# Substitutions in a minibinder against phosphoribosyl-AMP cyclohydrolase

The binder covered a mostly helical face of a bacterial phosphoribosyl-AMP cyclohydrolase. This surface consisted of two alanine-rich helices, the loop connecting them, and a neighboring turn between two strands. All structures and changes in binding described here were computed, and none was checked by measurement.

Target sequence: MKYSLLLTTTALATLTAACATATPAPTSPTAQPAITRAQVEAAQTAWCSALVQLGKTATPEEAKTLASQVIDTAYNYAEGPVLFKPTLTFGAQTFRMTKAGALAYFVGGDPAYPDDTGFALRKWVTCTPALAEIVTSGDMAIAMGNVHFEDVKGNKVMVDKTFGYKRDATGALRIVLHHSSLPYSSSK

Starting binder, 67 residues: GLEEIEEEIFRQVEDSPGYLARLRRMPDVPVILFQIAVYGNPRYTEEEKKKQEEKVRERAREKLEEA

Here is the predicted structure of the unmutated complex.
């Protein structure tokens, strides 16, 4: 009665022998299609449309709610860091590698980021991307170009932009890199 | 799917007080969020995305009419 286990040991040896004939599984997931220039242009147009909508918000709280929704939808912060250097940041808080830092830049009002005045609160009425070129590799693209802004007072600003995109597991395009700077001005 | 993306957008839009007033001022916000969520996504055809986009637009209108 104590050694009926000899029959079970034989059965276990048979199972291990069957597993030894298994072929290694070299499978890779189905590759997603390359990101196209048209998709990047449309992503930047939608980003610009969202910024103009933020200019129509009635309160800082409303702007924060909408900006949070836009960031969640357009940026990759939910899956990892986003490499973000917005135009107006400096010093120790130059880089906004978290959603909280990005949100503070766009709408201000966060004591952890006391120098942020809220770029999106400036009531931009136009935002026009001007894509110069993209480079793609696998599920990623990097893009350089300009974005032209005009606010409700008629002030115009143009910035140099680098965006990086990654196609996530659902197929959506997410911003993983956003660098923005004022153009260098020659003193001639 | 596209229907779940629409549901999540409206869940988020409706999750805070005063959403009808915001939607009245900014009726295109749900469509813009939908466009950002799906643009370039190869799981869906352009026709499927456009059809669902119109449903998002109509749902926003219906919310305002019920108010």
């Amino acid at each position: 009665m104590k050694y009926s286990l000899l029959l079970t040991t034989t059965a276990l040896a048979t199972l291990t022998a069957a597993c030894a004939t298994a072929t290694p599984a070299p499978t890779s997931p189905t590759a997603q299609p390359a990101i196209t220039r048209a998709q990047v242009e449309a992503a930047q147009t939608a980003w610009c449309s969202a910024l103009v909508q933020l200019g129509k918000t009635a309160t800082p709280e409303e702007a924060k709610t909408l900006a949070s929704q836009v960031i969640d939808t357009a940026y990759n912060y939910a899956e990892g860091p986003v490499l973000f250097k917005p135009t107006l940041t400096f010093g120790a808080q130059t880089f906004r590698m978290t959603k909280a830092g990005a949100l503070a830049y766009f709408v201000g009002g966060d004591p952890a980021y006391p120098d942020d005045t809220g770029f999106a609160l400036r009531k931009w009425v136009t935002c026009t991307p001007a894509l110069a070129e993209i480079v793609t590799s696998g599920d990623m693209a990097i893009a350089m170009g300009n974005v032209h802004f005009e606010d409700v007072k008629g002030n115009k600003v143009m910035v140099d932009k680098t965006f990086g995109y990654k196609r996530d597991a659902t197929g959506a395009l997410r911003i993983v890199l956003h660098h923005s700077s004022l153009p260098y001005s020659s003193s001639k | 799917g596209l229907e779940e993306i629409e549901e999540e957008i409206f869940r988020q839009v409706e999750d805070s007080p005063g959403y009808l007033a915001r939607l009245r001022r900014m009726p295109d916000v749900p469509v813009i969020l939908f466009q950002i969520a799906v643009y370039g996504n190869p799981r869906y055809t352009e026709e499927e995305k456009k059809k669902q986009e119109e449903k998002v637009r109509e749902r926003a209108r219906e919310k305002l009419e019920e108010a």

The binder's third helix lay along the target helices, with Val29, Ile32, Leu33 and Ile36 facing them. On one side, binder residues 22 to 26 met the region around target Lys56 and Glu62. On the other, the binder loop from Tyr39 to Arg43 reached target Ala42 and the turn around Thr170. Each candidate carried one binder substitution and was compared with the baseline, the best design up to that point.

## 1. Glutamine 12 to phenylalanine

Gln12, in the binder's first helix, made a backbone hydrogen bond to target Gln69. With phenylalanine there, predicted affinity increased, and this candidate became the baseline. The ring rested against target Thr65, Leu66 and Gln69. Covering the nonpolar parts of these residues probably outweighed the loss of the hydrogen bond.

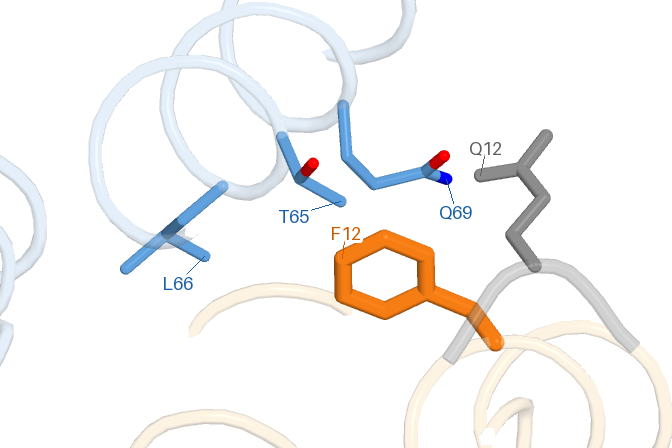
Glutamine 12 to phenylalanine beside target Thr65, Leu66 and Gln69, with the old side chain gray, the new one orange and target residues blue. These views use one predicted model apiece and draw its polar contacts as dashes; some don't hold up in repeat predictions, and the text doesn't count them.

## 2. Methionine 26 to histidine

Met26, in the loop before the binder's third helix, lay against target Lys56, Thr57 and Glu62. The histidine candidate was a much poorer predicted binder. His26 still touched Lys56 and Thr57 and hydrogen-bonded to the Lys56 backbone, but no longer reached Glu62, while binder Arg25 gained contact with target Ala58. A rigid, polar ring may have filled this space less well than flexible methionine.

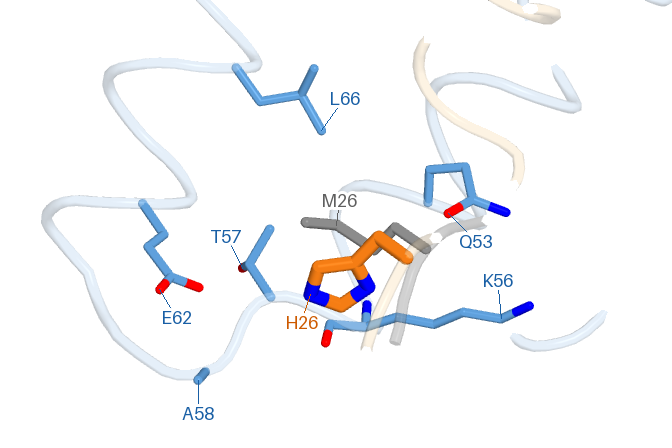
Methionine 26 to histidine, with target Lys56, Thr57 and Glu62 among the residues shown.

## 3. Arginine 25 to lysine

Arg25, in the binder's second helix, formed a salt bridge with target Glu62. Lysine was computed to be strongly unfavorable. The salt bridge survived, so charge alone did not explain the result. Elsewhere, binder Phe12 lost target Thr65 and Leu66 while gaining a backbone hydrogen bond to Gln69, and binder Met26 shifted from target Lys56 to Gln53. Arginine's longer reach and broad guanidinium group may have held the binder in a better position.

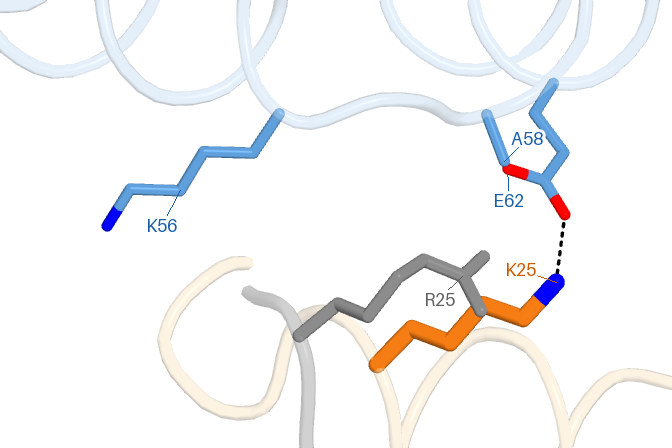
Arginine 25 to lysine near target Lys56, Ala58 and Glu62.

## 4. Leucine 33 to valine

Leu33, in the binder's third helix, contacted target Gln69 and Val70. Predicted affinity fell sharply with valine. Val33 touched Gln69 and Thr73 but not Val70, and binder Phe12 came away from target Leu66. The shorter side chain probably could not fill the space that leucine had occupied.

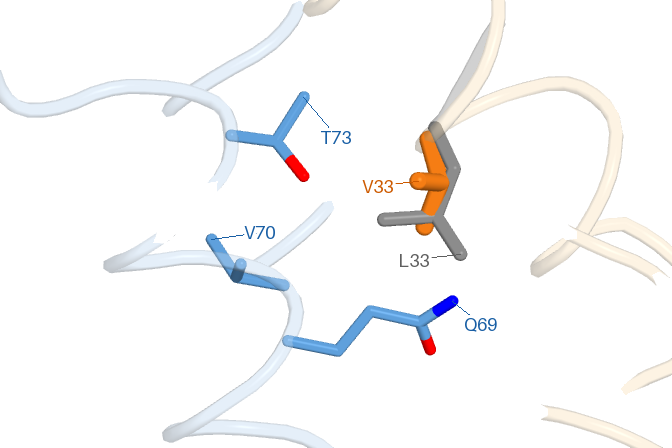
Leucine 33 to valine facing target Gln69, Val70 and Thr73.

## 5. Valine 29 to asparagine

Binder Val29, early in the third helix, sat against target Gln53 and Leu66. Asparagine made a far poorer predicted binder. Asn29 only grazed those residues, and its neighbors shifted. Binder Phe12 exchanged its packing on target Thr65 and Leu66 for a backbone hydrogen bond to Gln69, and binder Met26 moved from target Glu62 to Gln53. A polar amide was probably a poor partner for the hydrophobic Leu66.

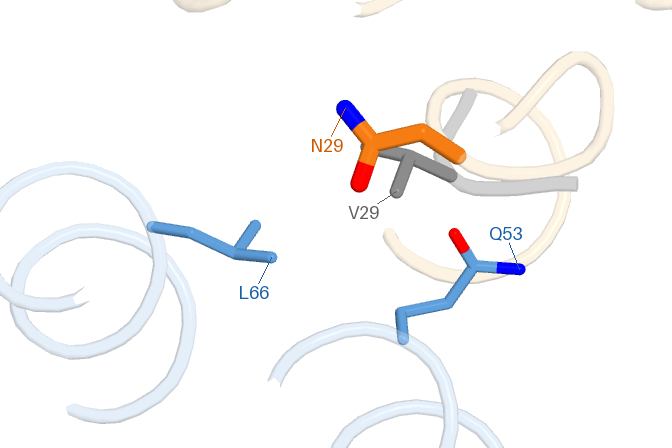
Valine 29 to asparagine beside target Gln53 and Leu66.

## 6. Leucine 33 to glutamine

The baseline's Leu33 leaned on target Gln69 and Val70. Glutamine at this position caused a large decrease in predicted affinity. The candidate could not be placed reliably on the target, so its contacts were uncertain. Burying an amide beside Val70 would likely have cost its hydrogen bonds with water and returned little.

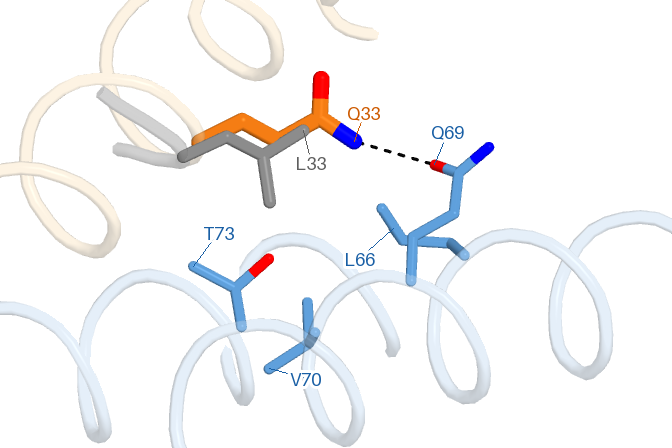
Leucine 33 to glutamine, with target Leu66, Gln69, Val70 and Thr73.

## 7. Leucine 33 to phenylalanine

Here a larger hydrophobic residue replaced the binder leucine that met target Gln69 and Val70. The substitution was computed to be unfavorable, though less so than valine or glutamine. Phe33 kept both contacts and reached target Leu66, but binder Val29 lost its own contact with Leu66. The ring may have crowded its neighbor, suggesting that this site needed the right size as well as nonpolar character.

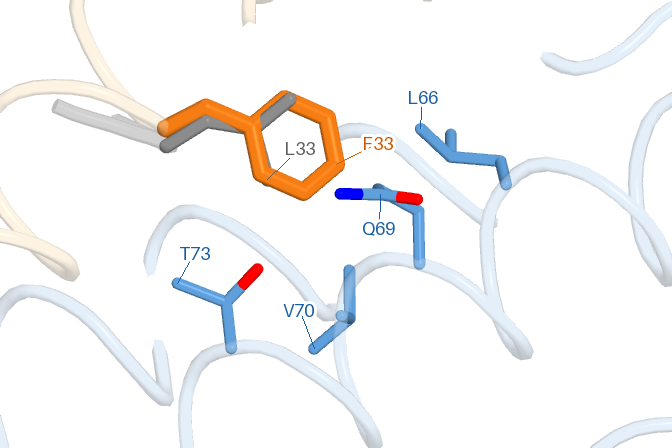
Leucine 33 to phenylalanine alongside target Leu66, Gln69, Val70 and Thr73.

## 8. Arginine 25 to glutamine

This substitution removed the charge of binder Arg25, the salt-bridge partner of target Glu62. Predicted affinity dropped steeply. Gln25 hydrogen-bonded to the backbone of target Lys56 instead, and binder Met26 lost contact with Glu62. Together with the lysine result, this suggested that both the charge and the shape of arginine mattered.

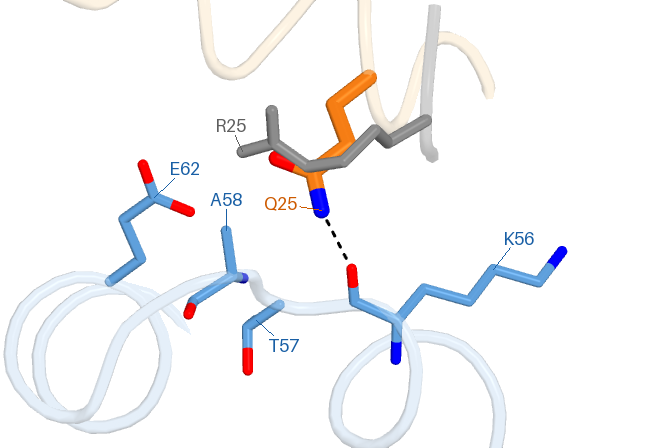
Arginine 25 to glutamine near target Lys56, Thr57, Ala58 and Glu62.

## 9. Glycine 40 to tyrosine

Gly40, in the loop after the binder's third helix, made a backbone hydrogen bond to target Arg167. The tyrosine candidate was a much poorer predicted binder, and the modelling gave no dependable arrangement of the complex. Glycine permits close approaches and backbone angles that other residues disfavor, and this loop may have needed either.

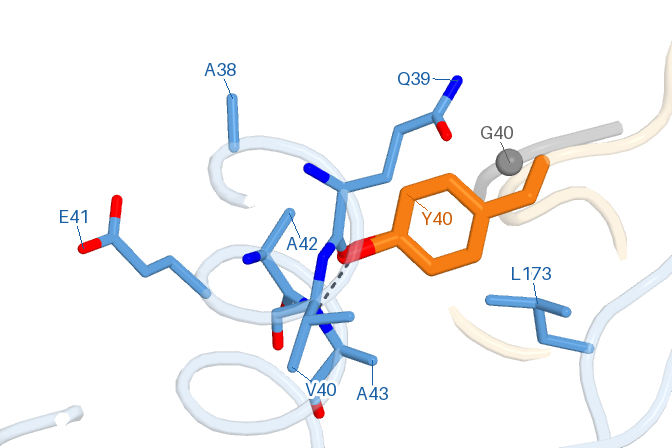
Glycine 40 to tyrosine, with target Gln39, Ala42, Ala43 and Leu173 among the residues shown.

## 10. Glycine 40 to tryptophan

Tryptophan was also placed at binder Gly40, whose backbone bonded to target Arg167. It was computed to be highly unfavorable, and again the binder's position on the target was uncertain. Both aromatic results were consistent with a lack of room, although neither showed whether a small side chain would fit.

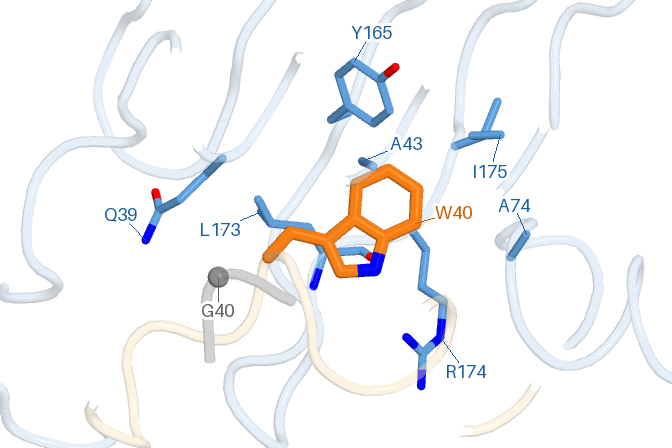
Glycine 40 to tryptophan, with nearby target residues including Tyr165, Leu173, Arg174 and Ile175.

## 11. Tyrosine 39 to lysine

In the baseline, binder Tyr39 covered target Ala42, Ala43 and Ala46. Lysine greatly decreased predicted affinity. Lys39 retained only Ala43 of these and hydrogen-bonded to the backbone of target Leu173, while binder Leu33 lost target Val70. The likely cost was a charge placed on a nonpolar patch with no salt bridge to compensate.

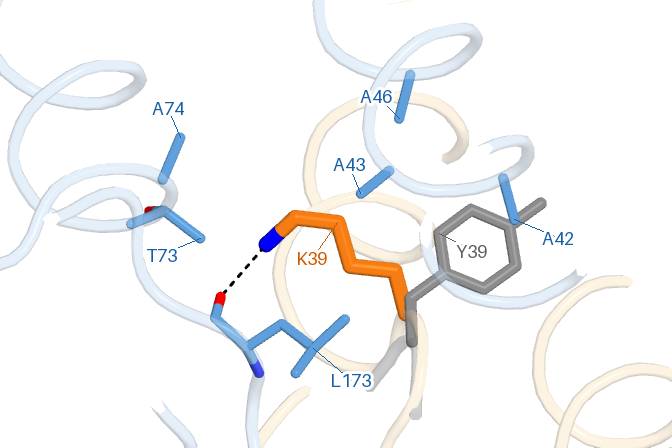
Tyrosine 39 to lysine near target Ala42, Ala43, Ala46 and Leu173.

## 12. Isoleucine 32 to valine

Ile32, in the binder's third helix, touched target Ser49, Ala50 and Gln53. The valine candidate was a better predicted binder and became the baseline, retaining Phe12. Val32 stayed on Ser49 and Ala50 but no longer reached Gln53. The contacts offered no clear explanation, though a smaller side chain may have let the helices sit together more comfortably.

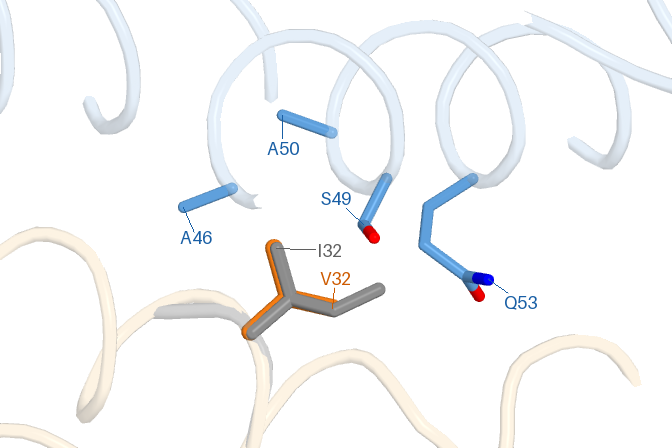
Isoleucine 32 to valine facing target Ala46, Ser49, Ala50 and Gln53.

## 13. Isoleucine 36 to leucine

Binder Ile36, further along the same helix, contacted target Ala46, Thr73 and Ala74 and made a backbone hydrogen bond to Arg174. Leucine was computed to be favorable and joined Phe12 and Val32 in the baseline. Leu36 kept Ala46 and Thr73 and gained Val70, giving up Ala74 and the hydrogen bond. Leucine branches farther from the backbone than isoleucine, which probably suited the hydrophobic space between the target helices.

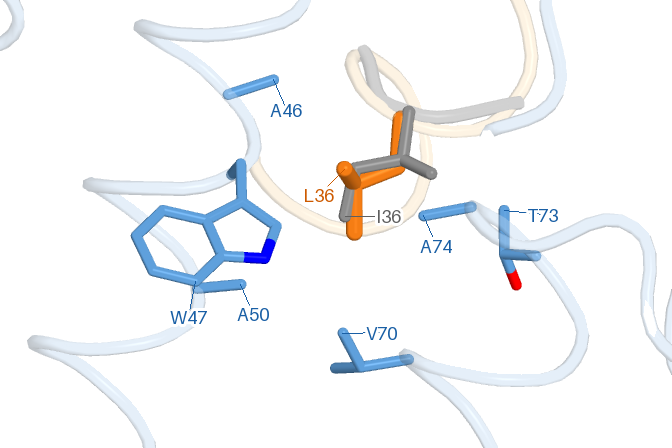
Isoleucine 36 to leucine among target Ala46, Trp47, Ala50, Val70, Thr73 and Ala74.

## 14. Methionine 26 to histidine

This substitution was repeated on the updated baseline, where binder Met26 still lay against target Lys56, Thr57 and Glu62. Predicted affinity decreased, although less severely than before. His26 again touched Lys56 and Thr57, bonded to the Lys56 backbone and missed Glu62. In both backgrounds, the added hydrogen bond apparently did not make up for methionine's packing.

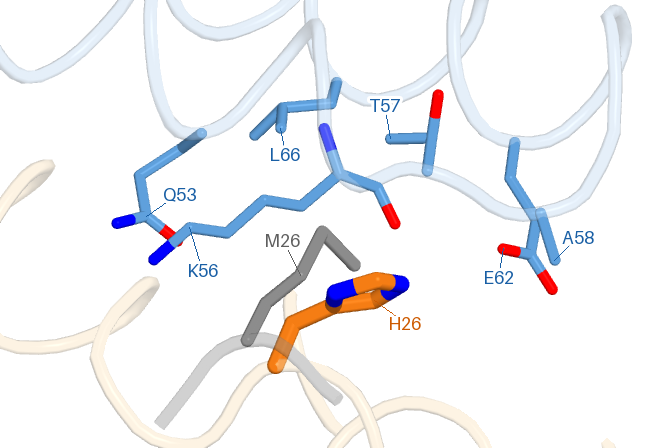
Methionine 26 to histidine, shown with target Gln53, Lys56, Thr57, Ala58, Glu62 and Leu66.

## 15. Arginine 22 to histidine

Arg22, in the binder's second helix, rested against target Glu62. Histidine gave a far poorer predicted binder. His22 kept that contact and added a hydrogen bond to Glu62, but binder Phe12 lost target Leu66. Histidine is mostly uncharged at neutral pH, so weaker attraction to the glutamate may have contributed, along with the disturbed packing.

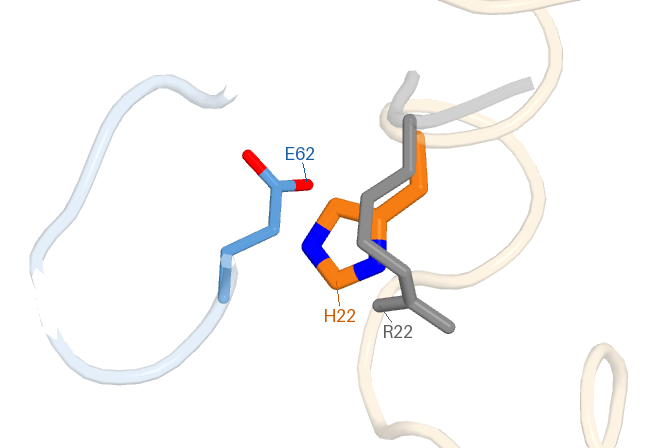
Arginine 22 to histidine beside target Glu62.

## 16. Tyrosine 39 to alanine

Binder Tyr39 now contacted target Leu173 as well as Ala42, Ala43 and Ala46. With alanine, predicted affinity was essentially unchanged, and the baseline kept tyrosine. Ala39 touched only Ala42 and Ala43. The ring therefore seemed dispensable, and the earlier lysine penalty more likely reflected the added charge than the missing tyrosine.

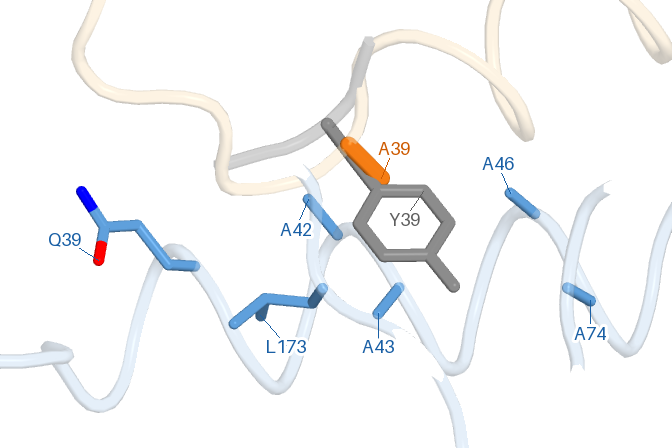
Tyrosine 39 to alanine, with target Ala42, Ala43, Ala46 and Leu173 among the residues shown.

## The resulting design

The best design came from candidate 13 and combined glutamine 12 to phenylalanine, isoleucine 32 to valine and isoleucine 36 to leucine. It was a far better predicted binder than the starting design, and its interface was modelled with confidence.

Final binder: GLEEIEEEIFRFVEDSPGYLARLRRMPDVPVVLFQLAVYGNPRYTEEEKKKQEEKVRERAREKLEEA

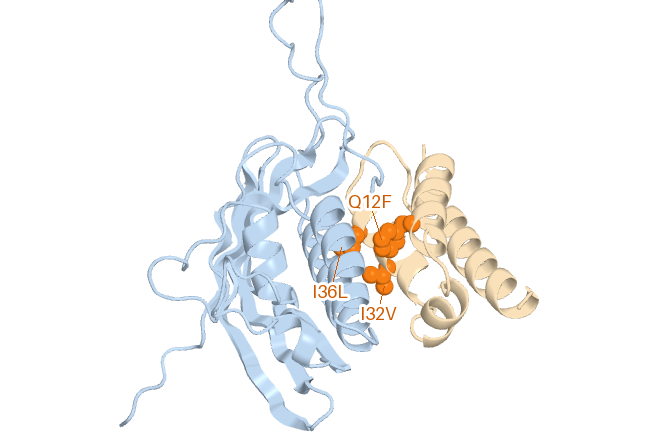
The final complex, with the target pale blue, the binder pale orange and the side chains that differ from the start as orange spheres.

## What the predictions favored

Along the target helices, the predictions favored nonpolar side chains matched to the available space. These were binder Phe12 over target Thr65, Leu66 and Gln69, Val29 against Gln53 and Leu66, Val32 over Ser49 and Ala50, Leu33 beside Gln69, and Leu36 against Ala46, Val70 and Thr73. Amides at binder positions 29 and 33 were strongly disfavored, and position 33 preferred leucine to both a smaller and a larger hydrophobic residue.

Around target Glu62, the predictions favored arginine at binder positions 22 and 25 and flexible methionine at 26. Neither a new hydrogen bond nor a salt bridge retained by lysine was enough to replace them.

At the other end, binder Gly40 and the unvaried Asn41, Pro42 and Arg43 met the target turn from Arg167 to Ala172, and position 39 accepted either tyrosine or alanine. The predictions argued against a bulky aromatic residue at 40, lysine at 39, and substitutions that pulled binder Phe12 away from target Leu66.